Mutating a nanobody against inactive dihydropteroate synthase 2

The most distinctive residue of this site was a phenylalanine flanked by a methionine and an arginine, in a stretch of the target that offered its backbone to the binder's CDR3. The target was inactive dihydropteroate synthase 2 from Mycobacteriales, possibly a single domain of it, and the binder was a 126-residue nanobody. All structures and binding effects here were computed, not measured, and may be mistaken.

Target sequence: MVDAVIGEVTAAAERAAAAGVARDRILIDPTHDFGKNTFHGLALLRHTKDLVNTGWPVLMALSNKDFVGETLGVGLTERLEGTLAATALAAAAGARMFRVHEVGPTRRVLEMVAAIQGERAPARTVRGLA

Starting nanobody: QVQLVESGGGLVQAGGSLRLSCAVSGRTSSVYLNGWFRQAPGKEREFVAGIIVTTGTTYVADSAKGRFTISRDNAKNSVYLQMDSLKPEDTALYYCAAGVYVNIDHPSDPKDYDYWGQGTQVTVSS

Structure prediction before any mutation:
Amino acid sequence: MVDAVIGEVTAAAERAAAAGVARDRILIDPTHDFGKNTFHGLALLRHTKDLVNTGWPVLMALSNKDFVGETLGVGLTERLEGTLAATALAAAAGARMFRVHEVGPTRRVLEMVAAIQGERAPARTVRGLA
Amino acid sequence: QVQLVESGGGLVQAGGSLRLSCAVSGRTSSVYLNGWFRQAPGKEREFVAGIIVTTGTTYVADSAKGRFTISRDNAKNSVYLQMDSLKPEDTALYYCAAGVYVNIDHPSDPKDYDYWGQGTQVTVSS
């Protein structure tokens, strides 16, 4: 299923480019398949690096998806932590484009991922270390 | 780890044009979003224009639509704001900004920008 989804979105992107759509106007969005069932959503997230490695810009629209609520057994108002965890893992795997509802919290998570990966300096470095 | 230096500001008469430049240095490979903001005395910092580095998609605030154009030269790591048909209300300190991630629905929120320049003054006389 995951390999088929990656193959299908990649083929669709190549067809659009071949039809004359500028490549910089094409992006792939695997999160359309997250609604099928929770196991498919988790599996696609595990393979985020494969999606990034296609070379197409990848959009991750993870906010408040049903797979988060089913995974944690929580309702819509309690999905933030799970959404942020999924976001952090996707960013660590190389995703850079997001569609998010919780802008502030998502910003902070992505800043931490970037800092951990050496792509962003800490805002403050006042704590002394020997 | 990303530095931004603006230039090109100055005094111009209403109806005139200016081109602002922003040199982006440091870990430029981590920058996926560039933007221009402005702040007039006594007002909040407001979004002017933004560009997504990988796709080239641009966003322009309603107040600048049709008059201002954002662009990026990837080889030079430079971001530009072409400002045409300038009005006195465009007078402000203009800031270049950069983000390491893109929220495609909300590129106009200053909280989505991780790095900021010191600003370049644009003054439009009537």
């Amino acid at each position: 299923m995951v390999d088929a989804v990656i193959g299908e979105v990649t083929a669709a992107a190549e067809r659009a480019a071949a039809a004359g759509v500028a490549r910089d106007r094409i992006l792939i969005d695997p999160t359309h398949d997250f609604g099928k069932n929770t196991f498919h959503g988790l599996a696609l997230l595990r393979h985020t690096k494969d999606l990034v490695n296609t070379g197409w810009p990848v959009l991750m629209a993870l906010s408040n998806k049903d797979f988060v609520g089913e995974t944690l057994g929580v309702g819509l108002t309690e999905r933030l932590e799970g959404t942020l965890a999924a976001t952090a893992l996707a960013a660590a795997a190389g995703a850079r484009m997001f569609r998010v509802h919780e802008v502030g919290p998502t910003r902070r998570v992505l800043e931490m991922v970037a800092a951990i990966q050496g792509e962003r300096a800490p805002a403050r470095t006042v704590r002394g270390l020997a | 780890q990303v530095q931004l230096v603006e230039s090109g500001g100055g005094l111009v008469q209403a109806g005139g044009s200016l081109r602002l430049s922003c040199a982006v240095s440091g870990r430029t490979s981590s920058v996926y979003l560039n933007g221009w903001f402005r702040q007039a005395p006594g007002k909040e910092r407001e979004f002017v224009a933004g560009i997504i580095v990988t796709t080239g998609t641009t966003y322009v605030a309603d107040s600048a639509k049709g008059r201002f154009t954002i662009s990026r030269d990837n080889a030079k790591n430079s971001v530009y704001l072409q400002m045409d048909s300038l009005k006195p209300e465009d007078t402000a300190l203009y800031y270049c900004a950069a983000g390491v991630y893109v929220n495609i629905d909300h590129p106009s929120d200053p909280k989505d920008y991780d790095y900021w320049g010191q600003g370049t003054q644009v003054t439009v006389s009537s």

Numbering runs sequentially along each chain and follows no antibody scheme. At the start, binder V102 and I104 made backbone hydrogen bonds to that phenylalanine, F98, while binder D105, D112 and D114 formed salt bridges with target R99, R107 and R120, respectively. Each step put one mutation into the best design so far and was compared with it.

The first step, H106Y in CDR3, was a probable wash for binding. The histidine had only grazed target V100 and V103, whereas the tyrosine rested against V103. That extra contact apparently added little, and the starting design stayed.

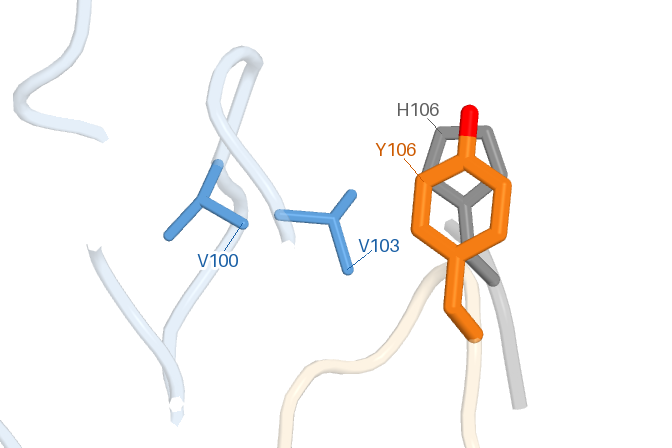
H106Y near target V100 and V103, with the old side chain in gray, the new one in orange and target residues in blue. Each close-up shows one of several predicted models, with close polar atoms joined by dashes; the text follows the consensus of the predictions, so the two can differ.

With T55S in CDR2, engagement with the target was expected to be preserved. Threonine had lain against target P57 and M97, and serine, one methyl group smaller, merely brushed target D24. The threonine's contacts therefore seemed to be worth little. The mutation was not kept.

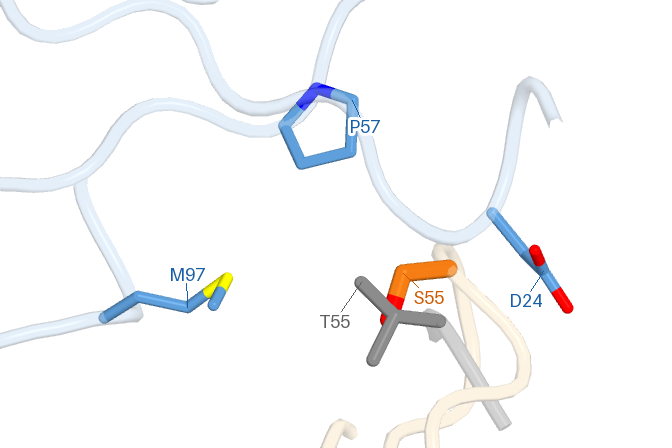
T55S with target D24, P57 and M97.

The T55V variant was predicted to bind the target better. Valine has threonine's shape with a methyl in place of the hydroxyl. It shifted from target P57 and M97 to R25 and L27 and formed a backbone hydrogen bond with D24, while binder S30 and V100 gained hydrogen bonds to target R96. A fully nonpolar side chain plausibly suited this leucine and proline patch, though the surrounding shifts may have contributed. T55V was carried forward.

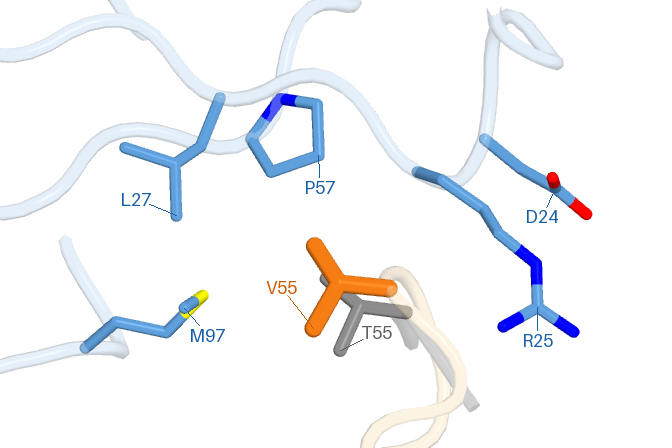
T55V with target D24, R25, L27, P57 and M97.

For V102T in CDR3, computed affinity fell relative to the best design so far. Threonine kept valine's backbone hydrogen bonds to target R96 and F98 and its contact with M97, so the local contacts did not explain the drop. A hydroxyl may have been costly to bury against methionine, and binder S30 and V100 also lost their hydrogen bonds to R96. Valine stayed.

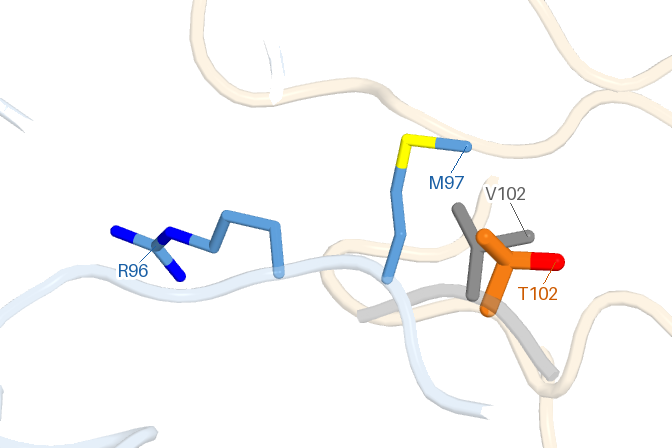
V102T beside target R96 and M97.

Next to the best design so far, the binder's V100D variant was modelled as binding worse. This CDR3 valine had touched target R96 and E119 and hydrogen-bonded to R96 through the backbone, but aspartate hardly reached either residue. No salt bridge with the arginine appeared, and the nearby glutamate may have discouraged another negative charge. The mutation was dropped.

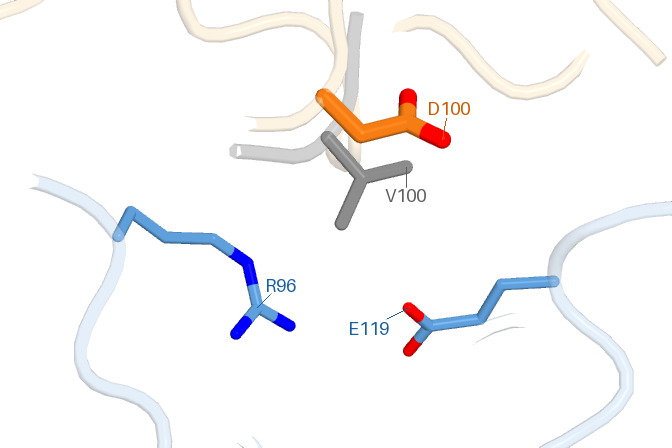
Binder V100D with target R96 and E119.

V102E likely made a far poorer binder. The prediction gave no reliable placement on the target, so there were no new contacts to inspect. Valine had lain against target M97 in the middle of the backbone pairing, where a charged group would presumably be hard to bury. Together with V102T, this suggested a position intolerant of polarity, and valine was retained.

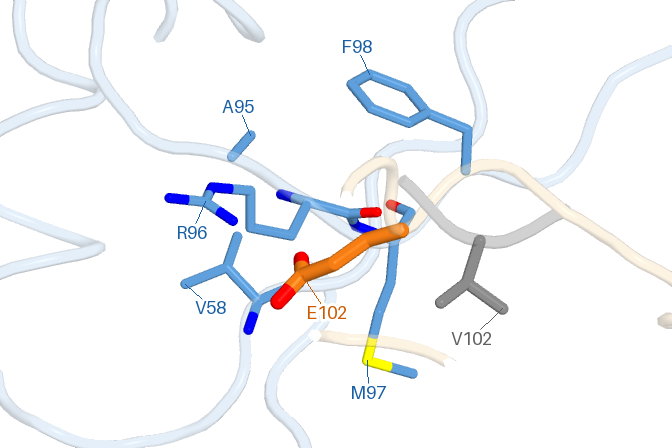
V102E laid onto the earlier design's pose, with target V58, A95, R96, M97 and F98.

N103F in CDR3 was a probable improvement in binding. Asparagine had only skimmed the target around F98, R99, V100 and V103. Phenylalanine settled into a groove lined by target F98, V100, V103, T106, R107 and L110. Covering that largely hydrophobic surface apparently outweighed the loss of the hydrogen bonds from binder S30 and V100 to target R96. N103F joined T55V in the best design so far.

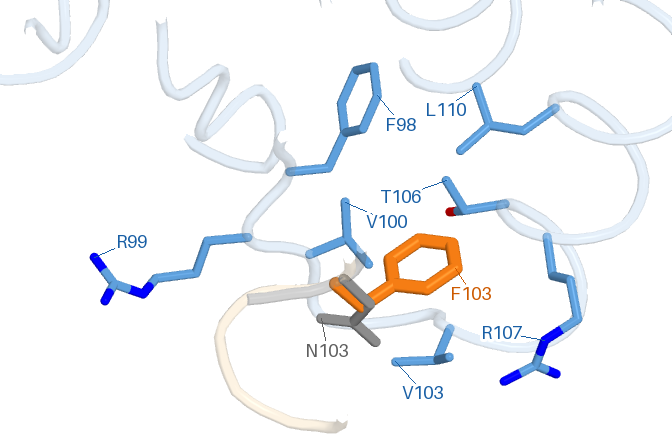
N103F among target F98, R99, V100, V103, T106, R107 and L110.

When the binder took on V55K, its predicted engagement was impaired. In the current model, valine had contacted target R25, L27 and P57, with backbone hydrogen bonds to D24 and R25. Lysine made only glancing contact with D24, R25 and L27. A long, charged side chain seemed a poor match for this patch, and the nearby aspartate supplied no salt bridge. Valine stayed.

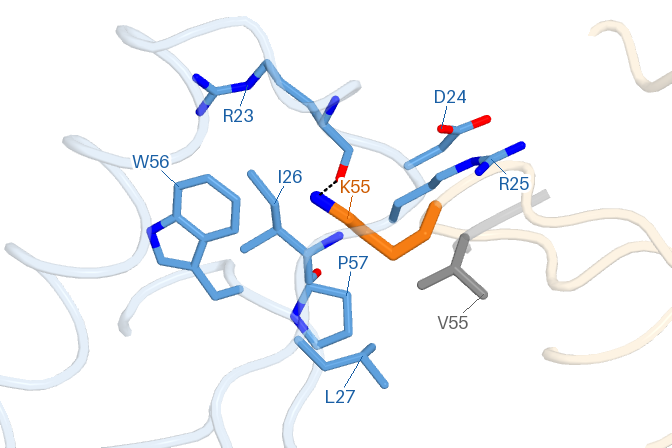
V55K with target D24, R25, L27, P57 and their neighbors.

The D114W variant, in CDR3, was predicted to bind far better. Aspartate had formed a salt bridge with target R120, and tryptophan instead lay against both R120 and target A114. An indole can cover a small nonpolar residue and an arginine side chain together, which may be worth more than an exposed ion pair. The gain came despite the loss of binder R27's salt bridge to target E119 and binder V55's backbone bond to target D24. The best design so far became T55V+N103F+D114W.

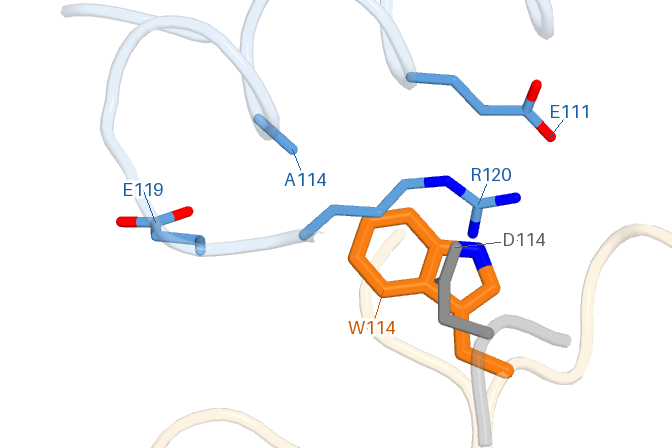
D114W with target E111, A114, E119 and R120.

For K111E in CDR3, computed affinity roughly matched the best design so far. Lysine had leaned on target R107 despite their like charges. Glutamate kept that contact and formed salt bridges with target R107 and R108, but sat close to the target's own E111. Attraction and repulsion may have cancelled, and the lysine was left in place.

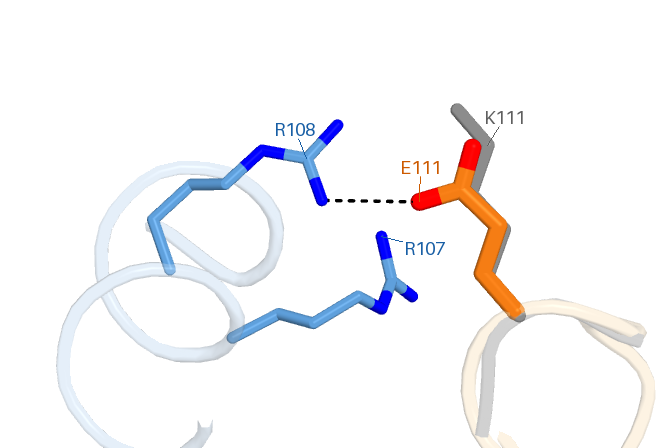
K111E beside target R107 and R108.

Compared with the best design so far, the CDR3 variant Y101W was expected to bind about equally well. Tyrosine had touched target A91, R96, F98 and L110. Tryptophan held on to R96 and L110 but traded A91 and F98 for target E111. The larger ring seemed to move the contact without improving it, and was not adopted.

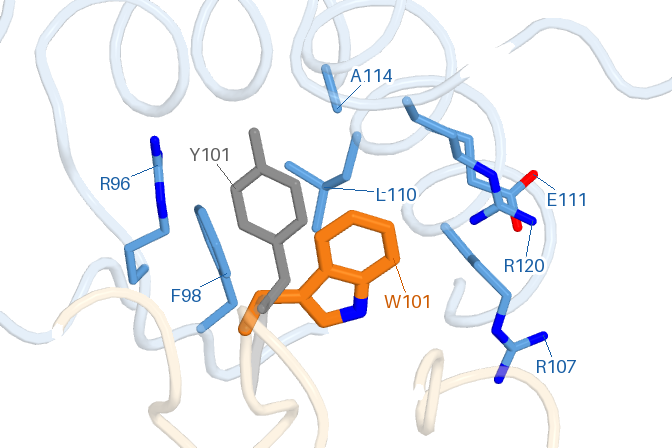
Y101W with target R96, F98, L110, E111 and nearby residues.

V55I was likely on par with the best design so far. By then valine touched only target P57, and isoleucine reached L27 as well. Both are branched and nonpolar, which fitted the apparent preference here, but the added carbon brought no clear benefit. Valine remained.

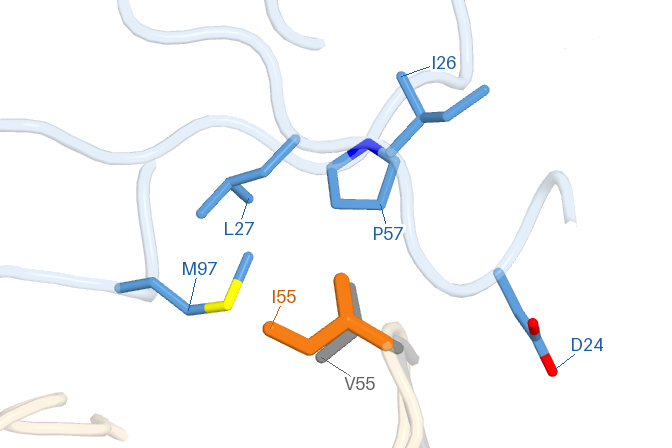
V55I with target D24, I26, L27, P57 and M97.

W114Y was a probable wash on this target. Tyrosine kept tryptophan's contacts with target A114 and R120 and added target E111, while binder R27 regained its salt bridge to target E119. Either aromatic ring appeared able to cover this surface. Tryptophan was kept.

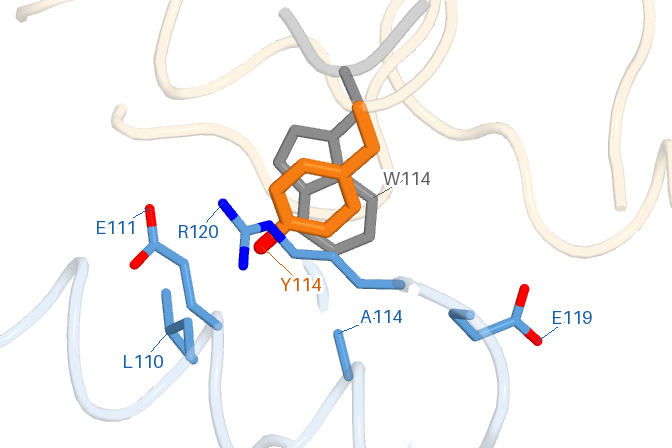
W114Y with target L110, E111, A114, E119 and R120.

With Y101K, the binder's engagement was predicted to be severely impaired. Lysine stayed against target R96 and formed a salt bridge with E119, but gave up tyrosine's contacts with A91, F98 and L110. The ion pair apparently could not make up for leaving that nonpolar surface and bringing a positive charge next to an arginine. The mutation was discarded.

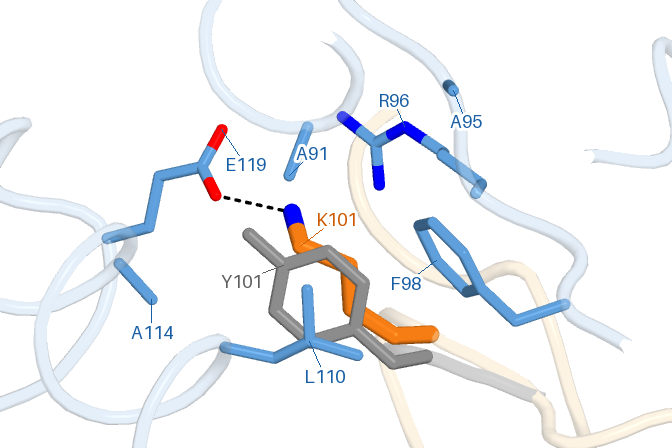
Y101K with target A91, R96, F98, L110, E119 and their neighbors.

The F103W variant bound worse in the prediction. Tryptophan touched the same target residues as phenylalanine, namely F98, V100, V103, T106, R107 and L110, so the contacts alone offered no explanation. The bulkier ring may have crowded the groove or buried its polar NH without a partner. Phenylalanine stayed.

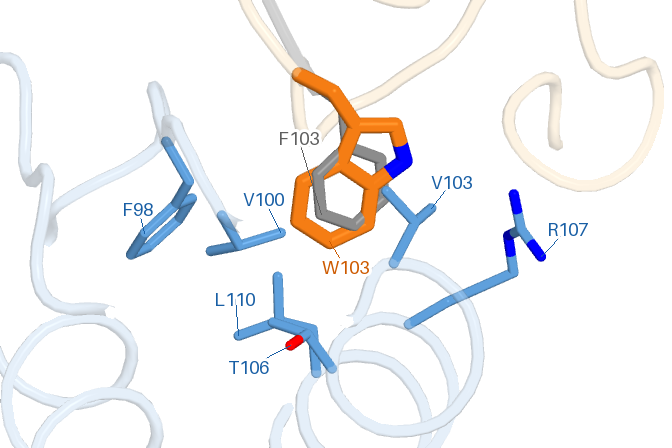
F103W among target F98, V100, V103, T106, R107 and L110.

For D105W in CDR3, modelled affinity decreased. Aspartate had both touched target R99 and formed a salt bridge with it, and tryptophan kept only the contact. The same swap at binder position 114 had picked up a second, nonpolar partner, but here the ring found nothing beyond the arginine, which probably left the lost charge pair uncompensated. Aspartate was retained.

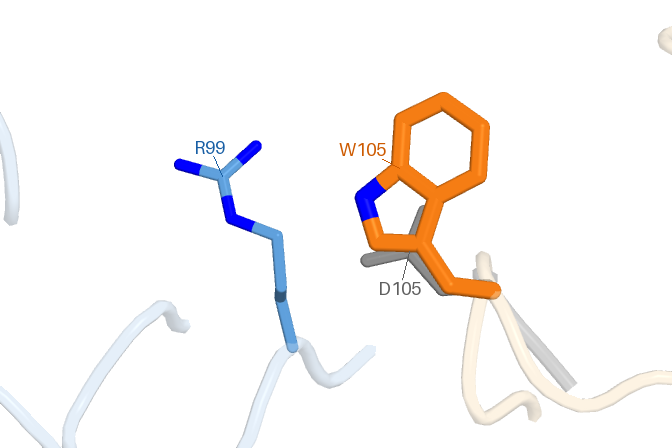
D105W beside target R99.

Set against the best design so far, Y101N was predicted to bind about as well. Asparagine lost tyrosine's contacts with target A91 and R96 but kept F98 and L110. An aromatic ring thus seemed dispensable. Tyrosine, tryptophan and asparagine were all neutral and all reached L110, unlike lysine, and either feature could explain the pattern. Tyrosine stayed.

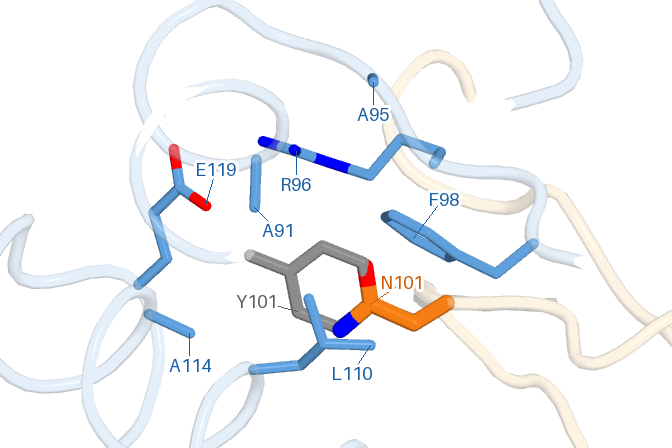
Y101N with target A91, R96, F98, L110 and nearby residues.

F103L likely gave a binder comparable to the best design so far. Of the groove residues that phenylalanine had touched, leucine retained only target V100, and the contacts did not explain why this cost so little. Given the asparagine and tryptophan results, being nonpolar and not too large may have mattered more than filling the groove. The mutation was not adopted.

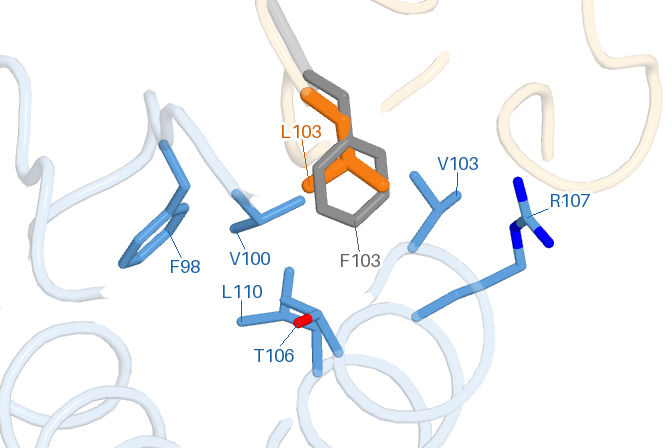
F103L with target F98, V100, V103, T106, R107 and L110.

The best design overall was T55V+N103F+D114W. It was predicted to bind far better than the starting nanobody, and its interface was modelled with confidence.

Final sequence: QVQLVESGGGLVQAGGSLRLSCAVSGRTSSVYLNGWFRQAPGKEREFVAGIIVTVGTTYVADSAKGRFTISRDNAKNSVYLQMDSLKPEDTALYYCAAGVYVFIDHPSDPKDYWYWGQGTQVTVSS

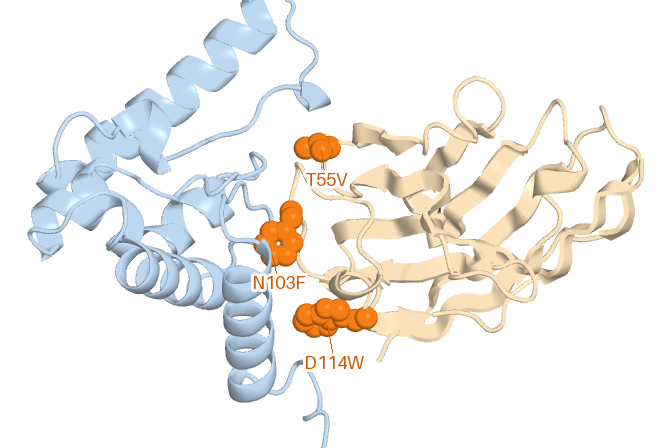
The whole final complex, with the target in pale blue, the binder in pale orange and the side chains that differ from the start as orange spheres.

Taken together, the predictions favored a CDR3 that paired its backbone with target R96 and F98 through binder positions 102 and 104, with nonpolar side chains around that pairing. Binder position 102 preferred valine against target M97, and the untested I104 lay against target L59 and R99. Position 103 favored phenylalanine or leucine at the groove by target V100, and position 114 favored tryptophan or tyrosine over target A114 and R120. In CDR2, position 55 did best with valine or isoleucine near target P57.

Binder position 101 accepted quite different neutral side chains that reached target L110, and the mutations at binder 106 and 111 made little predicted difference. Among the charges, binder D105 appeared worth keeping opposite target R99, while binder D109 and D112 paired with target R107 but were never varied. The predictions argued against threonine and especially glutamate at binder 102, aspartate at 100, lysine at 55 or 101, and tryptophan at 103 or 105. New salt bridges brought no predicted gain by themselves, and the improvements came from placing suitably sized hydrophobic side chains on the target's nonpolar patches.